Side-chain replacements in a minibinder against nucleoid-associated protein KBF38_09305

The target is nucleoid-associated protein KBF38_09305.

Target sequence: MQPDINQMMRSVQKAQQELLKAQDELAKATVEGSAGGGAVKVVCAGNFQFQAIKIQAEAVDVNDMGMLEDLILTAINDATKKAQEMGEKKMANSMKGVSLPPGLGF

Starting binder sequence: MSEFLKIAEKVLKKSDKLREELREKGMDDIVEEYSKIHEEVKEGYEEFKEAEEKGEPIPPEKYTKWLIVLIELALMNEYFEALLEEQQ

Backbone model:
């Protein structure tokens, strides 16, 4: 089979366009991380910009601030993980509409 | 993230093989340009694999740039594989 460099270049350009669209959409999408059964909740955008934190008053014990600090860190890490997973899924989905070599496995 | 890293491993391995075959045919100028793209993908692969092991996030802008280069390398693999088959 003779390679078609023009078709390959169009495929690269289409992939670039779809990935940049996915990147822009990630900046607008959010996930929620949580800890302590919802005692601490954190909102994070797909570009890892943190937007909000909500702490239930019942989670605050002024005699044990270390527990609150741990819940906050746990919620932040959960939000970060979910944002990373959302990003990977969105990038993978954006590639499904692009004509790419069969060996890529998207 | 690990899905794209697994794909990159396959693409890099195939690129290694094809670049060796091209070099054996005396196509050193082509191999040099091919290798520049290969190394860019490899550097990103190593960086993102390390980030994954540490549980560190990868900025979307950086990941997008790398995915584009990964796609370019994969297409170069397909192009040169087909070219080498025509010479047989």
């Amino acid at each position: 089979m003779q390679p078609d460099i023009n078709q390959m270049m169009r495929s690269v350009q289409k992939a670039q366009q779809e990935l940049l669209k996915a990147q822009d959409e990630l900046a607008k999408a959010t996930v929620e991380g949580s800890a302590g059964g919802g005692a601490v909740k954190v909102v994070c955008a797909g570009n890892f910009q943190f937007q909000a934190i909500k702490i239930q008053a019942e989670a605050v014990d002024v005699n044990d601030m270390g527990m609150l600090e741990d819940l906050i860190l746990t919620a932040i890490n959960d939000a970060t993980k979910k944002a990373q997973e959302m990003g990977e899924k969105k990038m993978a989905n954006s590639m499904k509409g692009v004509s790419l070599p069969p060996g890529l496995g998207f | 993230m690990s899905e794209f890293l697994k794909i990159a491993e396959k693409v890099l391995k195939k690129s290694d093989k094809l670049r060796e075959e091209l070099r054996e045919k005396g196509m050193d100028d082509i191999v040099e340009e091919y290798s520049k793209i290969h190394e860019e993908v490899k550097e990103g692969y190593e960086e993102f694999k390390e980030a994954e092991e540490k549980g560190e996030p990868i900025p979307p802008e950086k990941y997008t740039k790398w995915l584009i280069v990964l796609i370019e390398l994969a297409l170069m693999n397909e192009y040169f594989e087909a070219l080498l088959e025509e010479q047989q």

All structures and binding effects here are model predictions, so experiments might show something different.

Round 1. Changing binder alanine 82 to methionine makes no clear difference in the prediction. Both side chains rest against target Pro3 from the third helix, so the added length finds no new partner, while binder Glu86 stops packing against target Gln2. The starting design remains the running best.

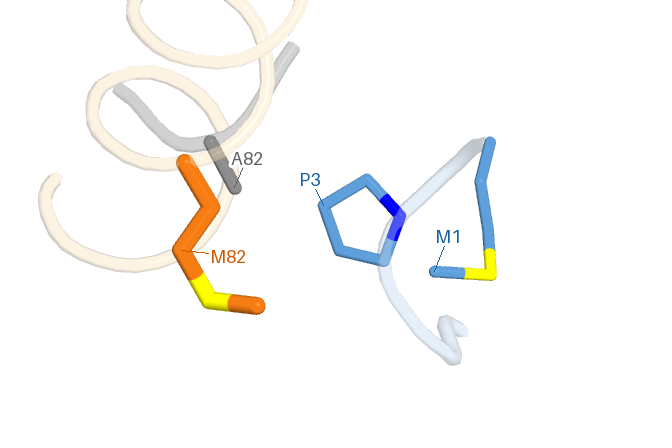
Alanine 82 to methionine, with the old side chain gray, the new one orange, and target Met1 and Pro3 blue. Here and below, any dashes link polar atoms that lie close in one sampled model; the text goes by what most predictions agree on, which may be fewer bonds.

Round 2. The replacement of serine 2 with glycine is predicted to be neutral and is not kept. Either residue only grazes target Glu88 from the first helix, which suggests that the serine hydroxyl contributes little.

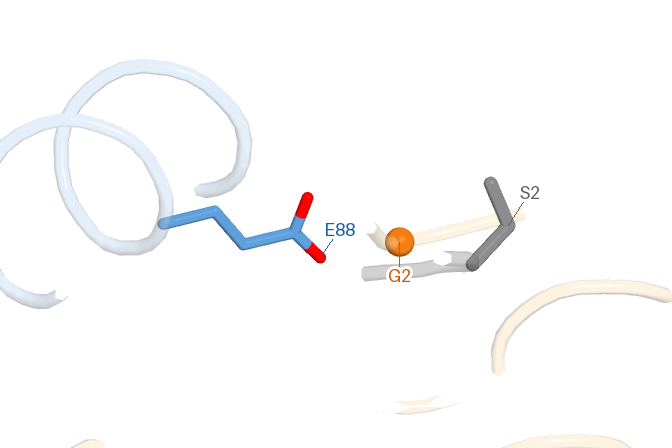
Serine 2 to glycine, beside target Glu88.

Round 3. Proline 60 to valine comes out ahead in the prediction. Early in the third helix, proline touches target Leu26, Asn47 and Phe48, whereas valine meets Gln23 and Phe48. Farther along, binder Leu75, Met76 and Tyr79 gain contacts with target Ser11, Met8 and Asp4, respectively. Removing the rigid ring may let the whole helix settle more closely. Val60 joins the running best.

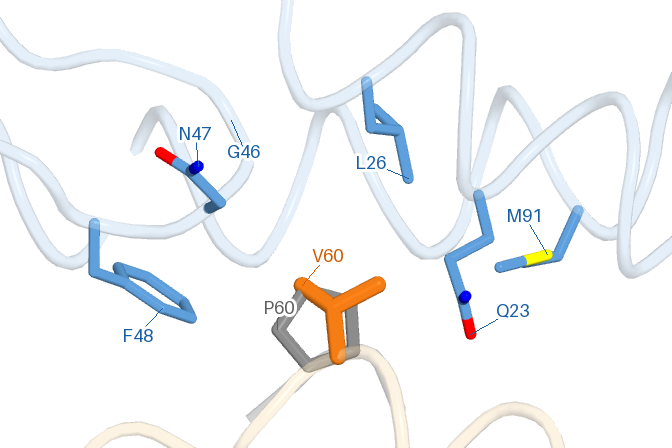
Proline 60 to valine, among target residues including Gln23, Leu26, Asn47 and Phe48.

Round 4. Isoleucine 68 to asparagine is expected to hurt greatly. In the middle of the third helix, isoleucine lies against target Gln16 and Leu19, while asparagine retains only Gln16. Contacts also shift elsewhere, with binder Val60 leaving target Phe48. A polar amide is costly to bury and less favorable in a helix, either of which could explain the decline. Ile68 stays.

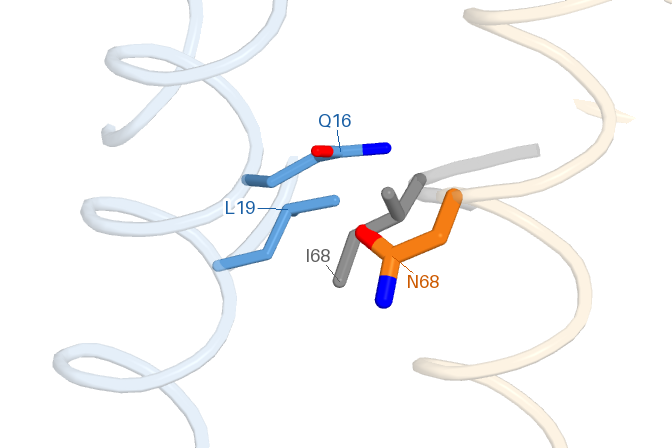
Isoleucine 68 to asparagine, with target Gln16 and Leu19.

Round 5. Threonine 64 to methionine, tyrosine 79 to tryptophan and glutamate 86 to asparagine together have a strongly negative predicted effect. In the running best, Thr64 touches target Leu19 and hydrogen-bonds to Gln23, Tyr79 covers target Pro3, Asp4, Ile5 and Met8, and Glu86 meets target Pro3. The variant cannot be placed reliably on the target, so the cause remains open. All three are dropped.

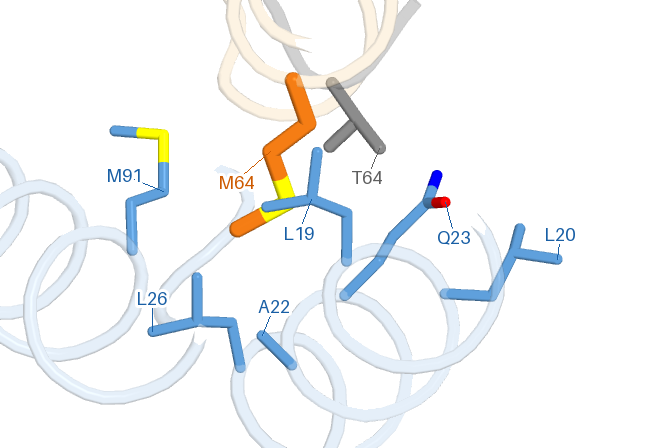
Threonine 64 to methionine, near target Leu19, Gln23 and Met91.

Round 6. With valine 11 changed to alanine, predicted binding is about the same, and the running best stands. Valine in the first helix only brushes target Leu104, and alanine has no consistent partner, so this contact seems dispensable.

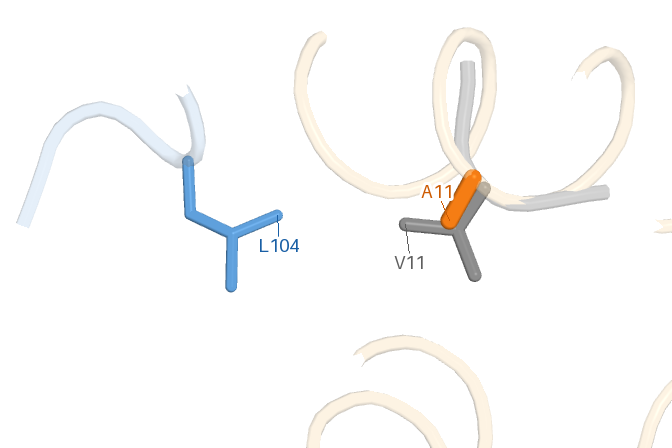
Valine 11 to alanine, beside target Leu104.

Round 7. Combining phenylalanine 4 to tyrosine, valine 11 to leucine and isoleucine 68 to proline is expected to give a far weaker binder. Beforehand, Phe4 nestles among target Met91, Ala92 and Phe106, and Ile68 meets target Gln16 and Leu19. Afterward, no dependable bound arrangement emerges. A mid-helix proline, which interrupts backbone hydrogen bonding, is a plausible but unisolated cause. None is kept.

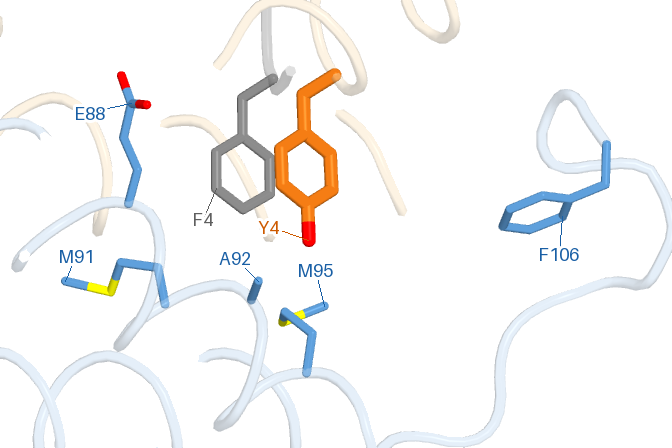
Phenylalanine 4 to tyrosine, near target Met91, Ala92 and Phe106.

Round 8. Leucine 75 to proline comes out behind in the prediction and is set aside. Leucine spans target Met8, Ser11, Val12 and Pro101, but proline reaches only Val12. Binder Glu72 and Met76 also lose contacts, although Ile68 and Ile71 gain some. Proline probably both fills this largely nonpolar patch poorly and distorts the third helix.

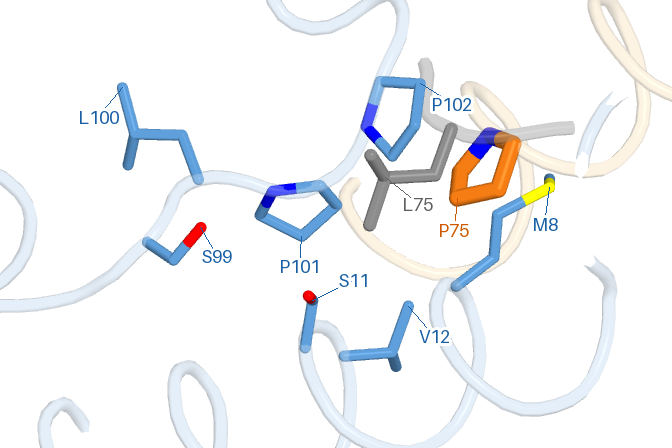
Leucine 75 to proline, facing target Met8, Ser11, Val12 and Pro101.

Round 9. Glutamate 86 to arginine comes out level in the prediction and is not adopted. Both residues touch target Pro3 from near the binder's end, and binder Val60 picks up target Asn47. Charge appears to matter little at this position.

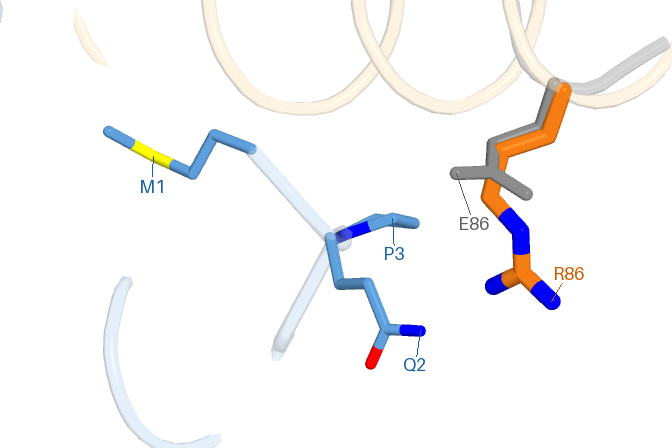
Glutamate 86 to arginine, with target Met1, Gln2 and Pro3.

Round 10. For threonine 64 to serine, glutamate 72 to leucine and leucine 75 to glycine, the combined predicted effect is negative. Ser64 preserves the hydrogen bond to target Gln23 and reaches Met91 but loses Leu19. Where Glu72 rests on target Val12, Leu72 only skims it, and Gly75 gives up nearly all of leucine's packing. Lost nonpolar bulk may be responsible, though the effects cannot be separated here. The running best is unchanged.

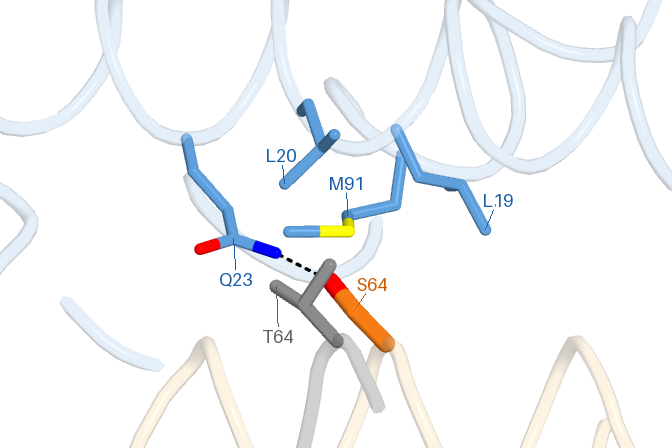
Threonine 64 to serine, with target Leu19, Leu20, Gln23 and Met91.

Round 11. Phenylalanine 4 to arginine, threonine 64 to glutamine and leucine 75 to tyrosine are together expected to hurt severely and are discarded. The original residues touch nonpolar target side chains, including Phe106, Leu19 and Met8, respectively. Charged or larger polar groups may fit these surfaces badly, but the modelled complex is too uncertain to show new contacts.

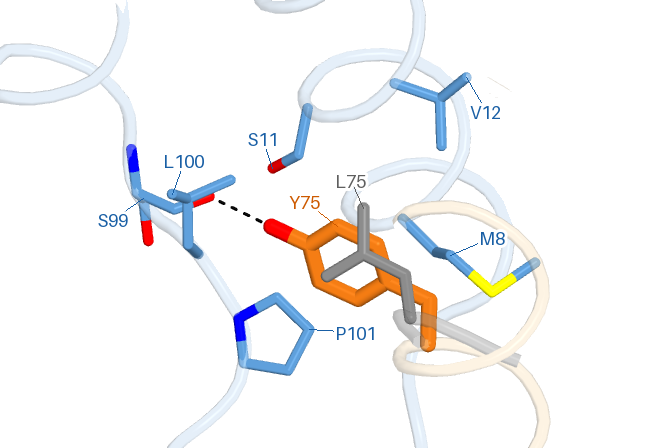
Leucine 75 to tyrosine, near target Met8, Val12 and Pro101.

Round 12. A design with glutamate 61 to histidine, methionine 76 to glutamate and alanine 82 to phenylalanine is expected to be a weaker binder. His61 loosens the contact with target Gln23, and Glu76 loses methionine's hold on target Met8. Phe82 adds target Gln2 to Pro3, but binder Tyr79 comes away from target Pro3 and Asp4. The new ring may displace its neighbor, and a carboxylate may suit target Met8 poorly. None carries forward.

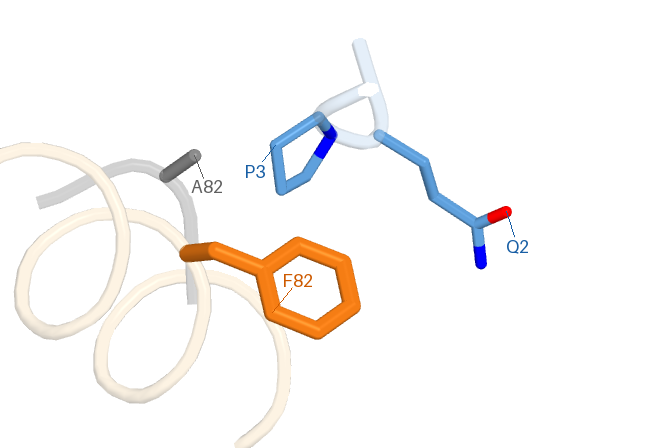
Alanine 82 to phenylalanine beside target Gln2 and Pro3, with the old binder overlaid on the new pose.

Round 13. Glutamate 72 to leucine, now on its own, is expected to help and enters the running best. Both residues contact target Val12, so the gain probably lies in chemistry: leucine covers a nonpolar side chain without bringing a charge against it. This suggests that the setback in round 10 involves the accompanying replacements.

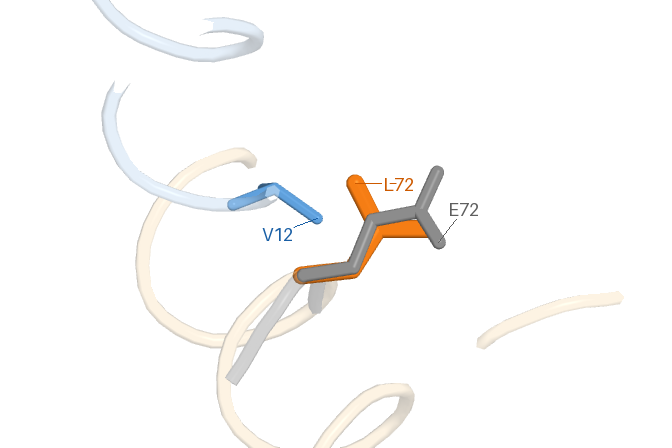
Glutamate 72 to leucine, beside target Val12.

Round 14. Tyrosine 79 to valine falls far behind in the prediction. The ring stretches across target Pro3, Asp4 and Ile5, whereas valine reaches only Pro3. Binder Leu75 and Met76 also lose target Ser11 and Met8, respectively. A broad side chain seems to hold the start of the target chain against the third helix, and Tyr79 stays.

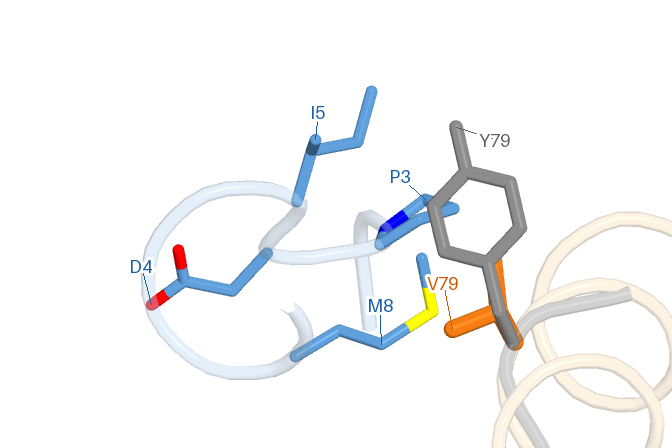
Tyrosine 79 to valine, with target Pro3, Asp4, Ile5 and Met8.

Round 15. Tyrosine 63 to glutamate, leucine 67 to phenylalanine and glutamate 86 to phenylalanine have a large negative predicted effect as a group. Before the change, Tyr63 hydrogen-bonds to target Glu88, Leu67 sits against target Leu19 and Met91, and Glu86 grazes target Pro3. Charge repulsion at 63 or crowding at 67 is conceivable, but there is no trustworthy bound structure to check. The running best stands.

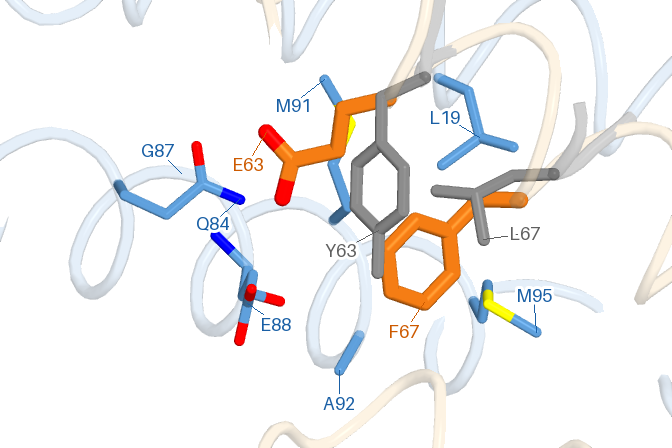
Leucine 67 to phenylalanine and tyrosine 63 to glutamate, near target Leu19, Glu88 and Met91.

Round 16. Glutamate 3 to threonine, tyrosine 63 to lysine and methionine 76 to phenylalanine are jointly expected to hurt. Unlike the loosely engaged Glu3, Thr3 hydrogen-bonds through its backbone to target Glu88, while Lys63 trades tyrosine's bond to that residue for contact with target Met91. Phe76 scarcely reaches methionine's partner, target Met8, and binder Leu72 loses target Val12. Poorer packing may outweigh the gains, and the set is dropped.

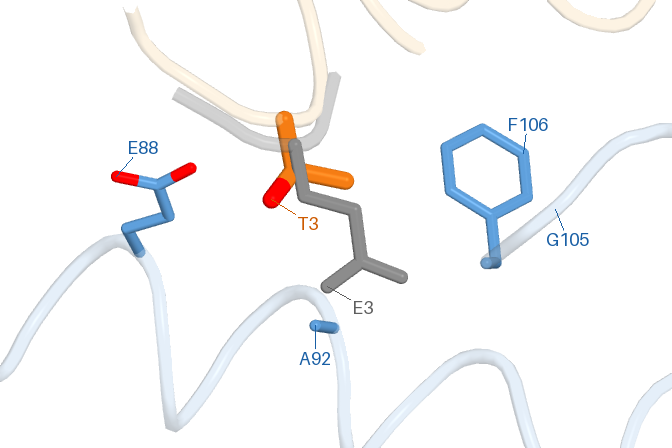
Glutamate 3 to threonine, with target Glu88, Ala92, Gly105 and Phe106.

Round 17. Glutamate 3 to asparagine, tyrosine 63 to leucine and isoleucine 68 to valine together have a positive predicted effect. Asn3 turns a glancing contact into a hydrogen bond with the backbone of target Gly105. Leu63 gives up the bond to target Glu88, which now bonds to the backbone of binder Met1, and Val68 keeps isoleucine's contact with target Gln16. The first helix may be better seated, but no single replacement can take the credit. All three join the running best.

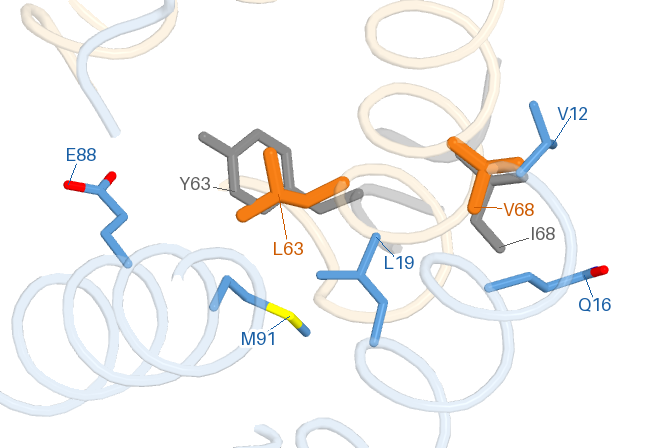
Isoleucine 68 to valine and tyrosine 63 to leucine, near target Gln16, Leu19, Glu88 and Met91.

Round 18. Glutamate 61 to methionine is expected to give a weaker binder and is not kept. Both residues lie early in the third helix and only brush target Gln23, so the contacts do not explain the result.

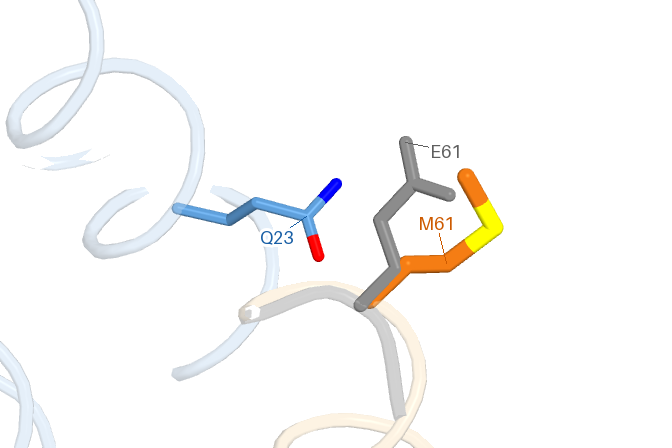
Glutamate 61 to methionine, beside target Gln23.

The best design overall comes from round 17 and is expected to be a far stronger binder than the starting one. It carries glutamate 3 to asparagine, proline 60 to valine, tyrosine 63 to leucine, isoleucine 68 to valine and glutamate 72 to leucine.

Final binder sequence: MSNFLKIAEKVLKKSDKLREELREKGMDDIVEEYSKIHEEVKEGYEEFKEAEEKGEPIPVEKLTKWLVVLILLALMNEYFEALLEEQQ

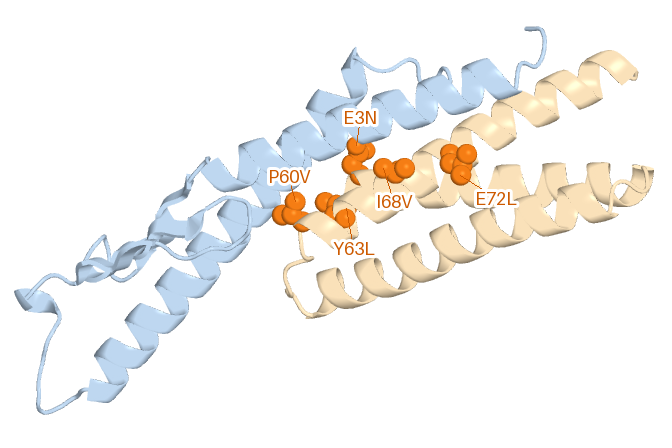
The final complex, with the target pale blue, the binder pale orange, and side chains that differ from the start as orange spheres.

Against this target, the predictions favor a long, mostly nonpolar face on the binder's third helix. Single replacements support valine over proline at 60, leucine at 72 against target Val12, leucine over proline at 75 between target Met8 and Pro101, and a broad tyrosine at 79 across target Pro3 to Ile5. Position 68 appears to prefer a branched nonpolar residue.

Other features of the favored design are not tested individually. Binder Leu67, Ile71 and Met76 extend the nonpolar face, while Phe4 and Ile7 in the first helix cover the target's tail around Phe106. Binder Asn3 and Thr64 supply compact polar groups that hydrogen-bond to target Gly105 and Gln23, respectively.

The predictions disfavor proline within the contact helix, asparagine at 68, smaller side chains at 75 or 79 and, for unclear reasons, methionine at 61. They show little to gain from the single replacements tried at 2, 11, 82 and 86.